User: The target is Ribbon-helix-helix protein CopG domain-containing protein, from Archaea.

Target sequence: MMKMRVSAATKQAHRYVYPVDLKDVNESLDIIVEKVGCSKADAIRDAIRHYAEYVHGLEVATYRSISNEQAKKDVQDYIKGKERIAADDISDALRIDMGMVNEALLELWQEGWVEPE

Starting binder: MSAEEKEHRKLVSQLMFLARYLKELYKDTDKEAVAEFEEVLRIAPKMTIPELRAMVREYFGEFAADVFNYPVRIVRN

Predicted starting complex, target first:
């Protein structure tokens, strides 16, 4: 059996520039630069990386701790009366992580209740 | 048609949907992945039910990981 190989496309080099007014955060930036000893550009990039890690951890902490069986039941109840919904909307509404939502939707697809488009 | 034949046809249809979706998703960015999905489309009708179940689960996982905000149509209410 051939195993599916899903890999990231070869990334082209791009410049991604977004102008941002820093007047309200200049003191905080200066603290980072002074204590870390880096350029302002590096400080901004590092702060974004650190905050992204924090936000990612916060999202994991807000999900319910429930069984896959309960997740499937909740998903099935939530979609009643709907014709279409996005998978991440289910995750957000029920506070069920996407892995568990995906398992529930796969089972419901196999049982004939839903289908991905 | 037997229950086993019905399940086989359903699993083939599910795997082919996933393979077609993933093929289209990567058609301009990952030629090796496209080639793998094309091979799956060719062999899926010849796979056994256990092989199909395993691959549907694996491909759905890859599909869902790469297509985070995928739409779902409710076909029974």
């Amino acid at each position: 059996m051939m195993k599916m190989r899903v890999s990231a496309a070869t990334k082209q080099a791009h410049r991604y520039v977004y102008p941002v007014d820093l007047k309200d955060v200049n003191e905080s930036l200066d603290i980072i630069v002074e204590k870390v000893g880096c350029s302002k550009a590096d400080a901004i990039r590092d702060a974004i990386r650190h905050y992204a890690e924090y936000v990612h951890g916060l999202e994991v902490a807000t999900y319910r701790s429930i069984s896959n069986e309960q997740a499937k039941k909740d998903v099935q109840d939530y979609i009643k009366g709907k014709e279409r919904i996005a998978a991440d909307d289910i995750s957000d509404a029920l506070r069920i992580d996407m892995g568990m939502v995906n398992e529930a939707l796969l089972e419901l697809w196999q049982e004939g209740w839903v289908e991905p488009e | 048609m037997s229950a086993e034949e019905k399940e086989h046809r359903k699993l083939v249809s599910q795997l082919m949907f996933l393979a077609r979706y993933l093929k289209e998703l990567y058609k301009d960015t990952d030629k090796e992945a496209v080639a793998e999905f094309e091979e799956v489309l060719r062999i899926a009708p010849k796979m056994t039910i256990p092989e199909l179940r395993a691959m549907v689960r694996e491909y759905f996982g890859e599909f869902a990981a790469d297509v985070f905000n995928y739409p779902v149509r409710i076909v029974r209410n």

All structures and binding outcomes here are computer predictions, not measurements.

In a binder loop, Asn69 rests against the target's Asp88. What's the predicted effect on binding of leucine in place of Asn69?

Expert: Strongly negative, so the starting binder remains the parent. The mutant has no reliable placement on the target, leaving no new contacts to interpret. A greasy side chain may suit this spot beside an acidic residue poorly.

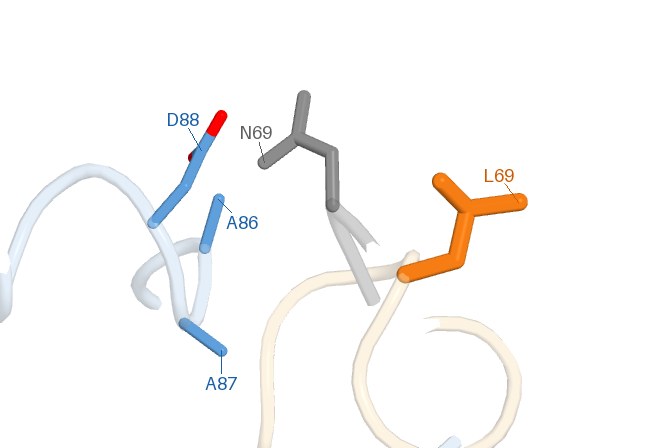
Leucine in place of Asn69, overlaid on the parent's pose, with the old side chain gray, the new one orange and target residues Ala86, Ala87 and Asp88 blue. Dashes in these pictures mark polar contacts in a single prediction; the text follows the consensus of the predictions, so the two can differ.

User: Pro71, in the binder's strand, touches the target's Glu117 and shares a backbone hydrogen bond with it. With isoleucine in place of Pro71, should we expect improvement?

Expert: Yes, a large improvement is expected, and this mutant becomes the parent. Ile71 keeps those contacts and also reaches the target's Arg84 and Ala86. Isoleucine favors extended strands and has the backbone NH that proline lacks, so it probably improves both strand geometry and packing.

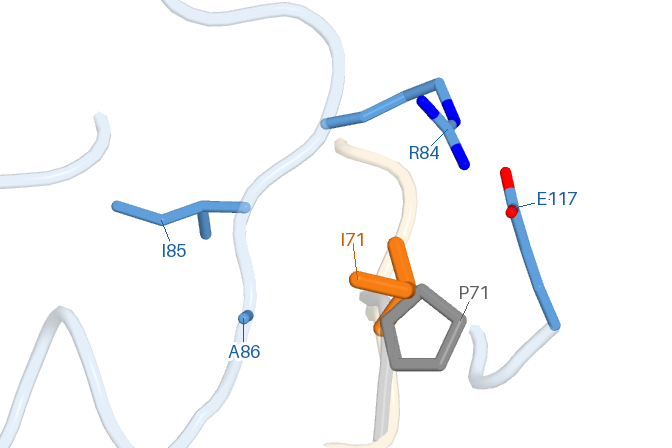
Isoleucine in place of Pro71, with target residues Arg84, Ile85, Ala86 and Glu117.

User: Binder Asn69 now only grazes the target's Ala86 and Asp88. With valine in place of Asn69, is the mutant predicted to hold on as well?

Expert: No, it is predicted to hold on far less well, and the parent stays. Val69 does lie against target Asp88, so the contacts don't explain the drop. Since leucine also fares badly, the loop may need asparagine's polarity or its ease in adopting unusual backbone angles.

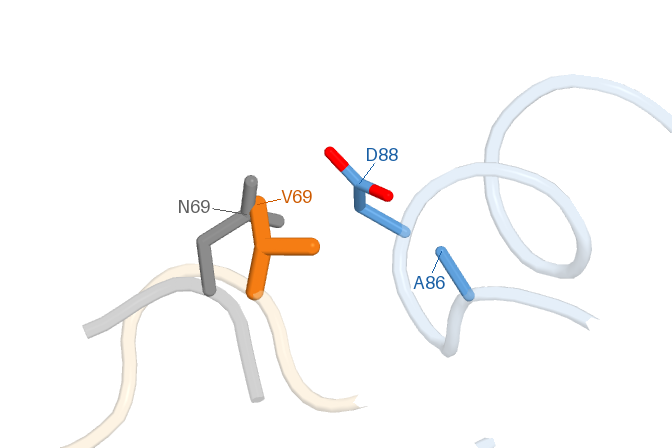
Valine in place of Asn69, with the parent overlaid on the new pose near target Ala86 and Asp88.

User: Near the binder's end, Arg76 touches the target's Trp113 and pairs with its backbone. Does methionine in place of Arg76 improve or worsen predicted binding?

Expert: Neither; it looks neutral, and arginine stays. Met76 still touches that tryptophan but loses the backbone bond. A long side chain seems sufficient here, even without a charge.

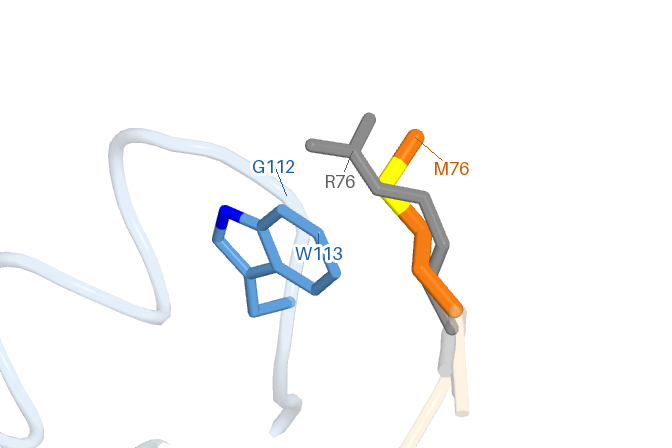
Methionine in place of Arg76, with the parent overlaid on the new pose near target Gly112 and Trp113.

User: Phe60, in the binder's third helix, nestles against the target's Asn102, Leu106 and Trp109. What's the predicted effect of aspartate in place of Phe60?

Expert: Strongly negative, and the edit is dropped. No dependable bound arrangement emerges. The likely cost is trading a large nonpolar ring for a short, charged group that prefers water to a leucine and tryptophan surface.

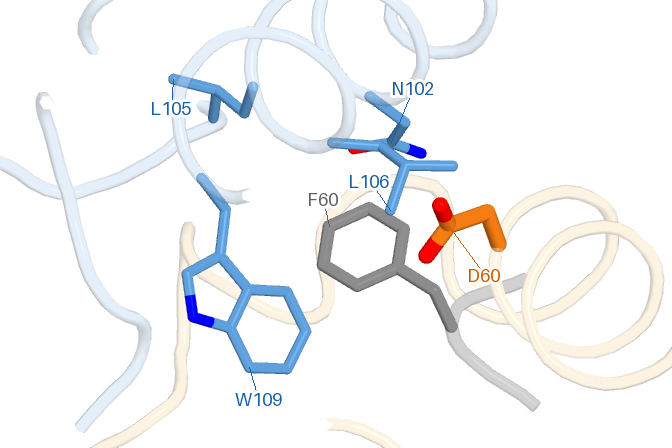
Aspartate in place of Phe60, overlaid on the parent's pose beside target Asn102, Leu105, Leu106 and Trp109.

User: The binder's loop residue Tyr70 contacts target Ala87, Asn102 and Leu105, hydrogen bonding to the asparagine and pairing with the alanine's backbone. Should we expect arginine in place of Tyr70 to help?

Expert: No, expect a steep decline, so tyrosine stays. The prediction cannot place this mutant with confidence. Arginine can form hydrogen bonds, but its flexible, charged chain probably cannot reproduce the ring's fit on this partly nonpolar patch.

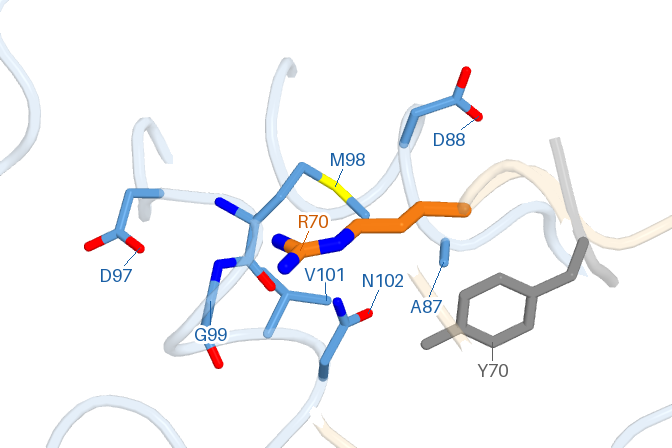
Arginine in place of Tyr70, overlaid on the parent's pose near target residues including Ala87, Asp88, Met98 and Asn102.

User: Gly61, in the binder's third helix, makes no lasting contact with the target. With methionine in place of Gly61, is the modelled hold as good as before?

Expert: Yes, and it is predicted to be better, making this the new parent. Met61 reaches the target's Asn102 and Glu103. It likely fills space that glycine leaves empty, and it may also steady the helix, since glycine is a poor helix former.

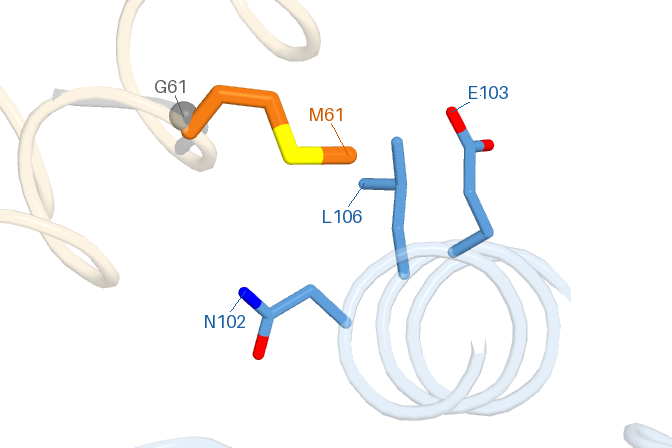
Methionine in place of Gly61, with the previous parent overlaid on the new pose near target Asn102, Glu103 and Leu106.

User: Just past the binder's strand, Val75 lies along target Trp113, Val114 and Glu115, with a backbone bond to the tryptophan. Does methionine in place of Val75 help or hurt?

Expert: Neither; predicted binding is about the same, so valine stays. Met75 keeps the same contacts, although neighboring binder Arg76 loses its backbone bond. The longer side chain apparently finds little extra to grip.

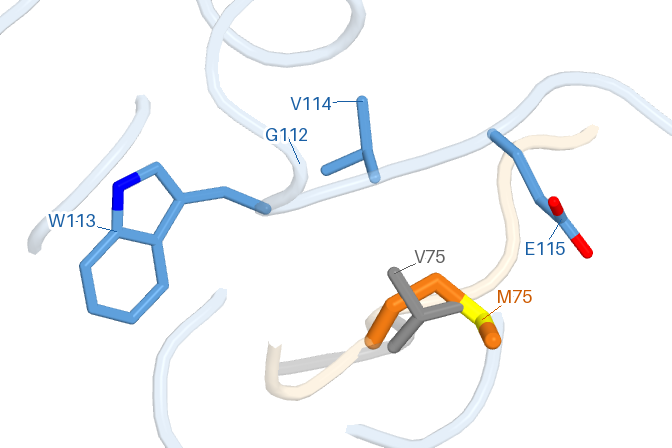
Methionine in place of Val75, with target Gly112, Trp113, Val114 and Glu115.

User: Met55, in the binder's third helix, has no consistent target partner. What's the predicted effect of leucine in place of Met55?

Expert: Neutral. The parent is unchanged. Leu55 doesn't engage the target either, and one nonpolar helix former probably stands in for the other.

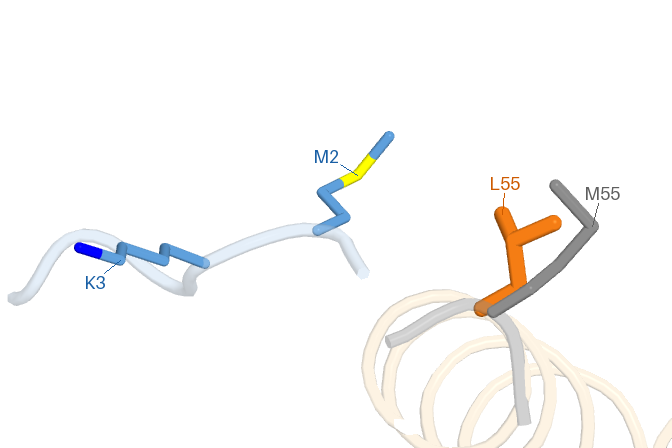
Leucine in place of Met55, with target Met2 and Lys3.

User: Glu51, in the same binder helix, also lacks a stable target contact in this parent. Should we expect a gain from glutamine in place of Glu51?

Expert: No, expect no meaningful change, and glutamate is retained. Gln51 picks up no steady partner, suggesting that the charge here matters little.

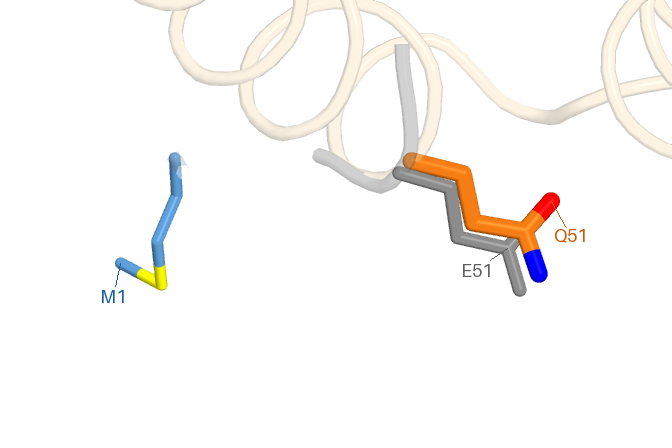
Glutamine in place of Glu51, with target Met1.

User: Binder Phe60 now touches target Asn102, Leu105, Leu106 and Trp109. With leucine in place of Phe60, is the mutant expected to hold on as well?

Expert: No, its predicted hold is far weaker, so phenylalanine stays. Leu60 touches target Asn102, Glu103 and Leu106 but misses Leu105 and Trp109, and the binder's Leu18 also loses contact with that tryptophan. Together with the aspartate result, this suggests that being nonpolar is not enough: the site favors the ring's size and shape.

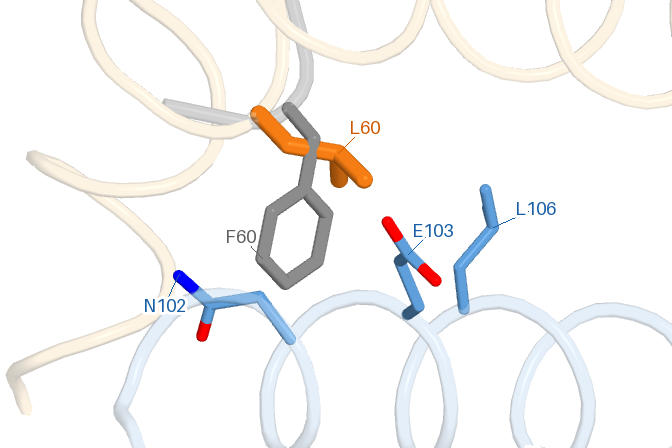
Leucine in place of Phe60, with the parent overlaid on the new pose near target Asn102, Glu103 and Leu106.

User: The binder's terminal Asn77 hydrogen bonds to the backbone of target Gly81. Does threonine in place of Asn77 improve or worsen predicted binding?

Expert: Neither; it looks neutral and isn't carried forward. Thr77 loses that bond and only brushes target Trp113, while binder Arg76 loses its backbone bond to the tryptophan. These bonds at the chain's end probably contribute little.

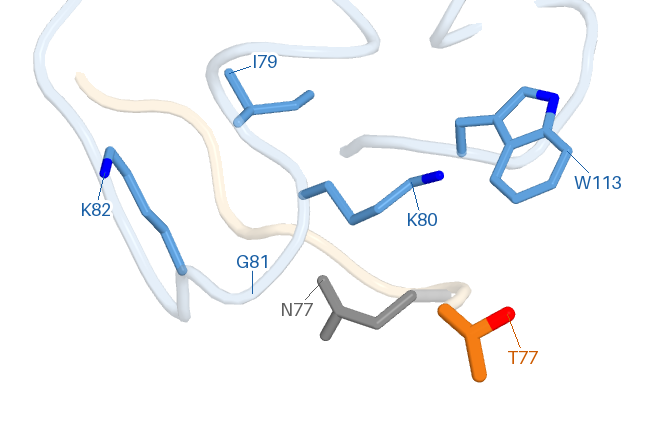
Threonine in place of Asn77, with target Ile79, Lys80, Gly81, Lys82 and Trp113.

User: In the binder's strand, Val72 pairs with the backbone of target Ile85 and touches target Leu105, Val114 and Glu115. What's the computed effect of isoleucine in place of Val72?

Expert: Neutral, so the parent stands. Ile72 keeps the backbone bond and the nonpolar contacts, adding packing against target Ile85 while giving up Glu115. Both side chains are branched, nonpolar and suited to strands, which may make them interchangeable here.

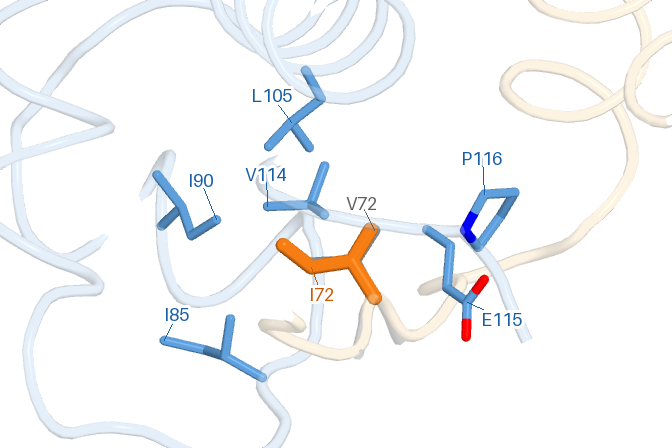
Isoleucine in place of Val72, with target residues including Ile85, Leu105, Val114 and Glu115.

User: Phe68, in the loop before the binder's strand, only skims the target's Asp88. If we introduce proline in place of Phe68, should the binder improve?

Expert: Yes, improvement is expected, and this mutant becomes the parent. Pro68 forms a backbone hydrogen bond with target Asp88, while binder Asn69 stops touching that residue. Proline can only accept such a bond, through its carbonyl, so the gain may reflect a better seated loop.

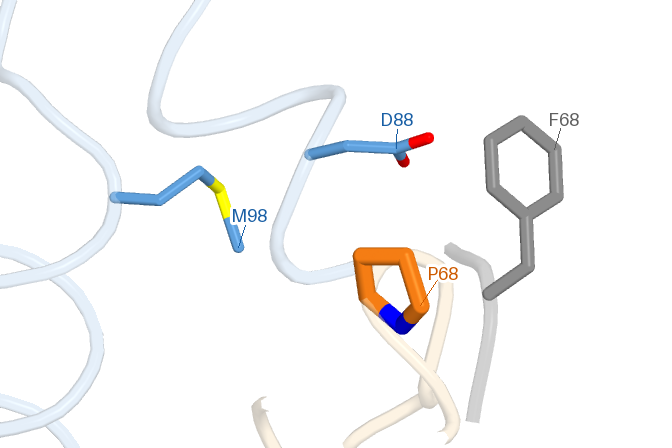
Proline in place of Phe68, with target Asp88 and Met98.

User: Glu32, in the binder's second helix, has no persistent target contact. With tryptophan in place of Glu32, is the predicted hold as good?

Expert: Yes, about as good in the prediction, and glutamate stays. Trp32 finds no regular partner either, so the added bulk seems to offer nothing to the interface.

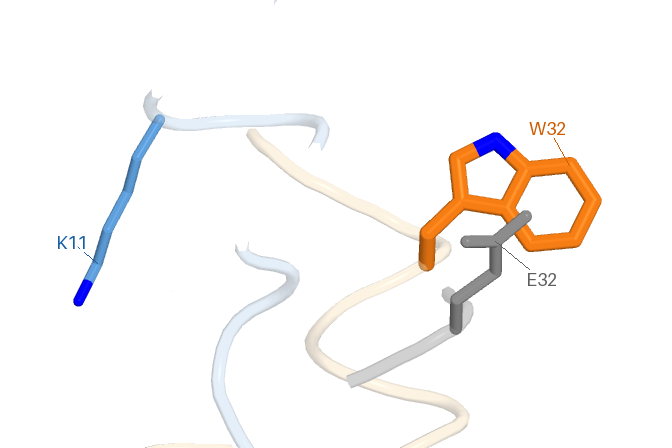
Tryptophan in place of Glu32, with target Lys11.

User: The binder's strand residue Arg73 forms salt bridges with target Glu115 and Glu117, touches target Arg84 and Glu117, and pairs with the backbone of Glu115. Is lysine in place of Arg73 better or worse?

Expert: Neither; predicted binding hardly changes, and arginine stays. Lys73 keeps the backbone bond and still touches target Glu117, but the salt bridges disappear. This suggests that backbone pairing matters more here than charge pairing.

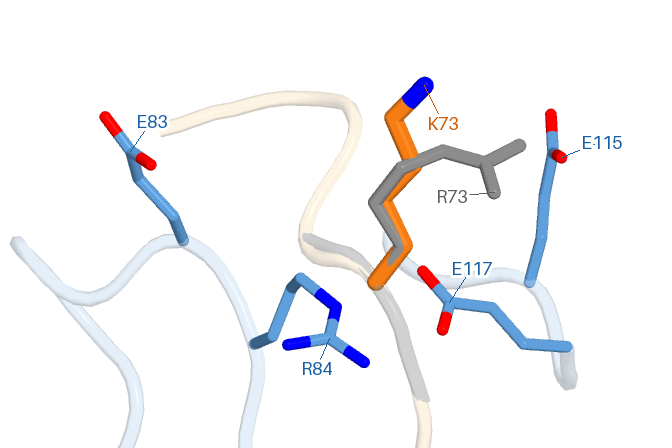
Lysine in place of Arg73, with target Glu83, Arg84, Glu115 and Glu117.

User: Asp30 sits in a binder loop without a settled target contact. Should we expect improvement from tyrosine in place of Asp30?

Expert: No, expect much the same binding, so the parent is kept. Tyr30 makes no lasting contact, probably because this loop lies outside the binding surface.

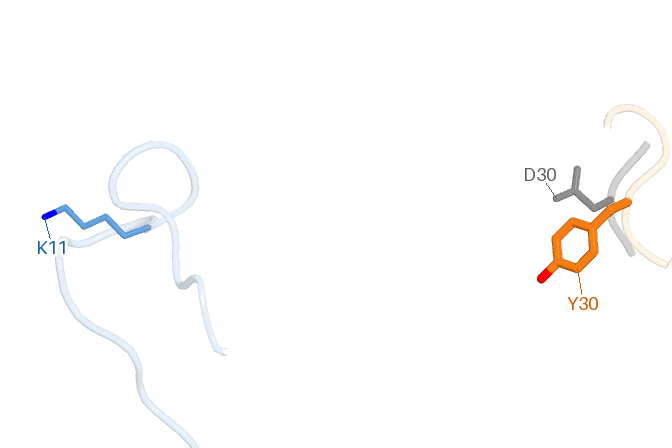
Tyrosine in place of Asp30, with target Lys11.

User: Binder Pro68 has its backbone bond to target Asp88. With tyrosine in place of Pro68, is the mutant predicted to hold on as well?

Expert: Yes, it is predicted to hold about as well, and proline stays. Tyr68 loses the bond and makes only glancing contact with target Ala87, Asp88 and Met98. Neither that bond nor proline's rigidity therefore seems essential, and the contacts don't explain why tyrosine matches proline when phenylalanine falls short.

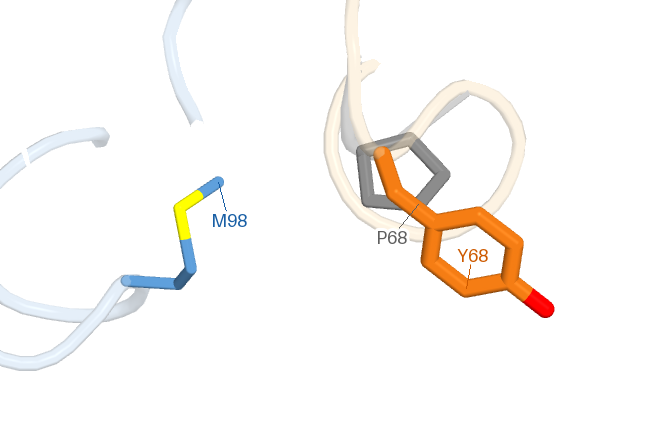
Tyrosine in place of Pro68, with target Met98.

User: Which design ranks best overall?

Expert: The one carrying isoleucine in place of Pro71, methionine in place of Gly61 and proline in place of Phe68. Its predicted binding is far better than the starting binder's, and its interface is modelled with confidence.

Its sequence: MSAEEKEHRKLVSQLMFLARYLKELYKDTDKEAVAEFEEVLRIAPKMTIPELRAMVREYFMEFAADVPNYIVRIVRN

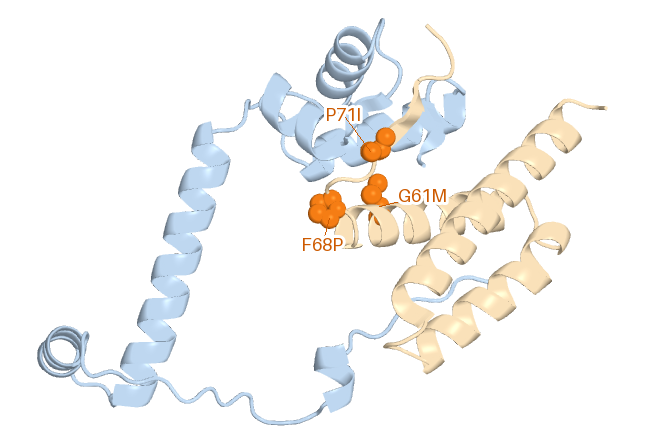
The whole final complex, with the target pale blue, the binder pale orange and the side chains that differ from the start as orange spheres.

User: What does this target want from a binder?

Expert: The predictions favor a binder strand that pairs with the target's backbone around Ile85 on one side and Glu115 on the other. Branched nonpolar residues suit it: isoleucine rather than proline at binder position 71, and valine or isoleucine at 72. Position 73 accepts arginine or lysine.

They also favor close packing against the target helix that carries Asn102, Leu105, Leu106 and Trp109. On the binder, that means phenylalanine at 60, methionine rather than glycine at 61, and tyrosine at 70. The binder's Gln14, Phe17 and Leu18 also cover target Trp109, though no mutant tests them. In the loop before the binder's strand, the preference is for asparagine at 69 and proline or tyrosine at 68.

The predictions argue against leucine or valine at binder position 69, aspartate or leucine at 60, and arginine at 70. The edits at 75 to 77 change little, as do those at 30, 32, 51 and 55, so the priority is to preserve the aromatic anchors, the paired strand and the loop leading into it.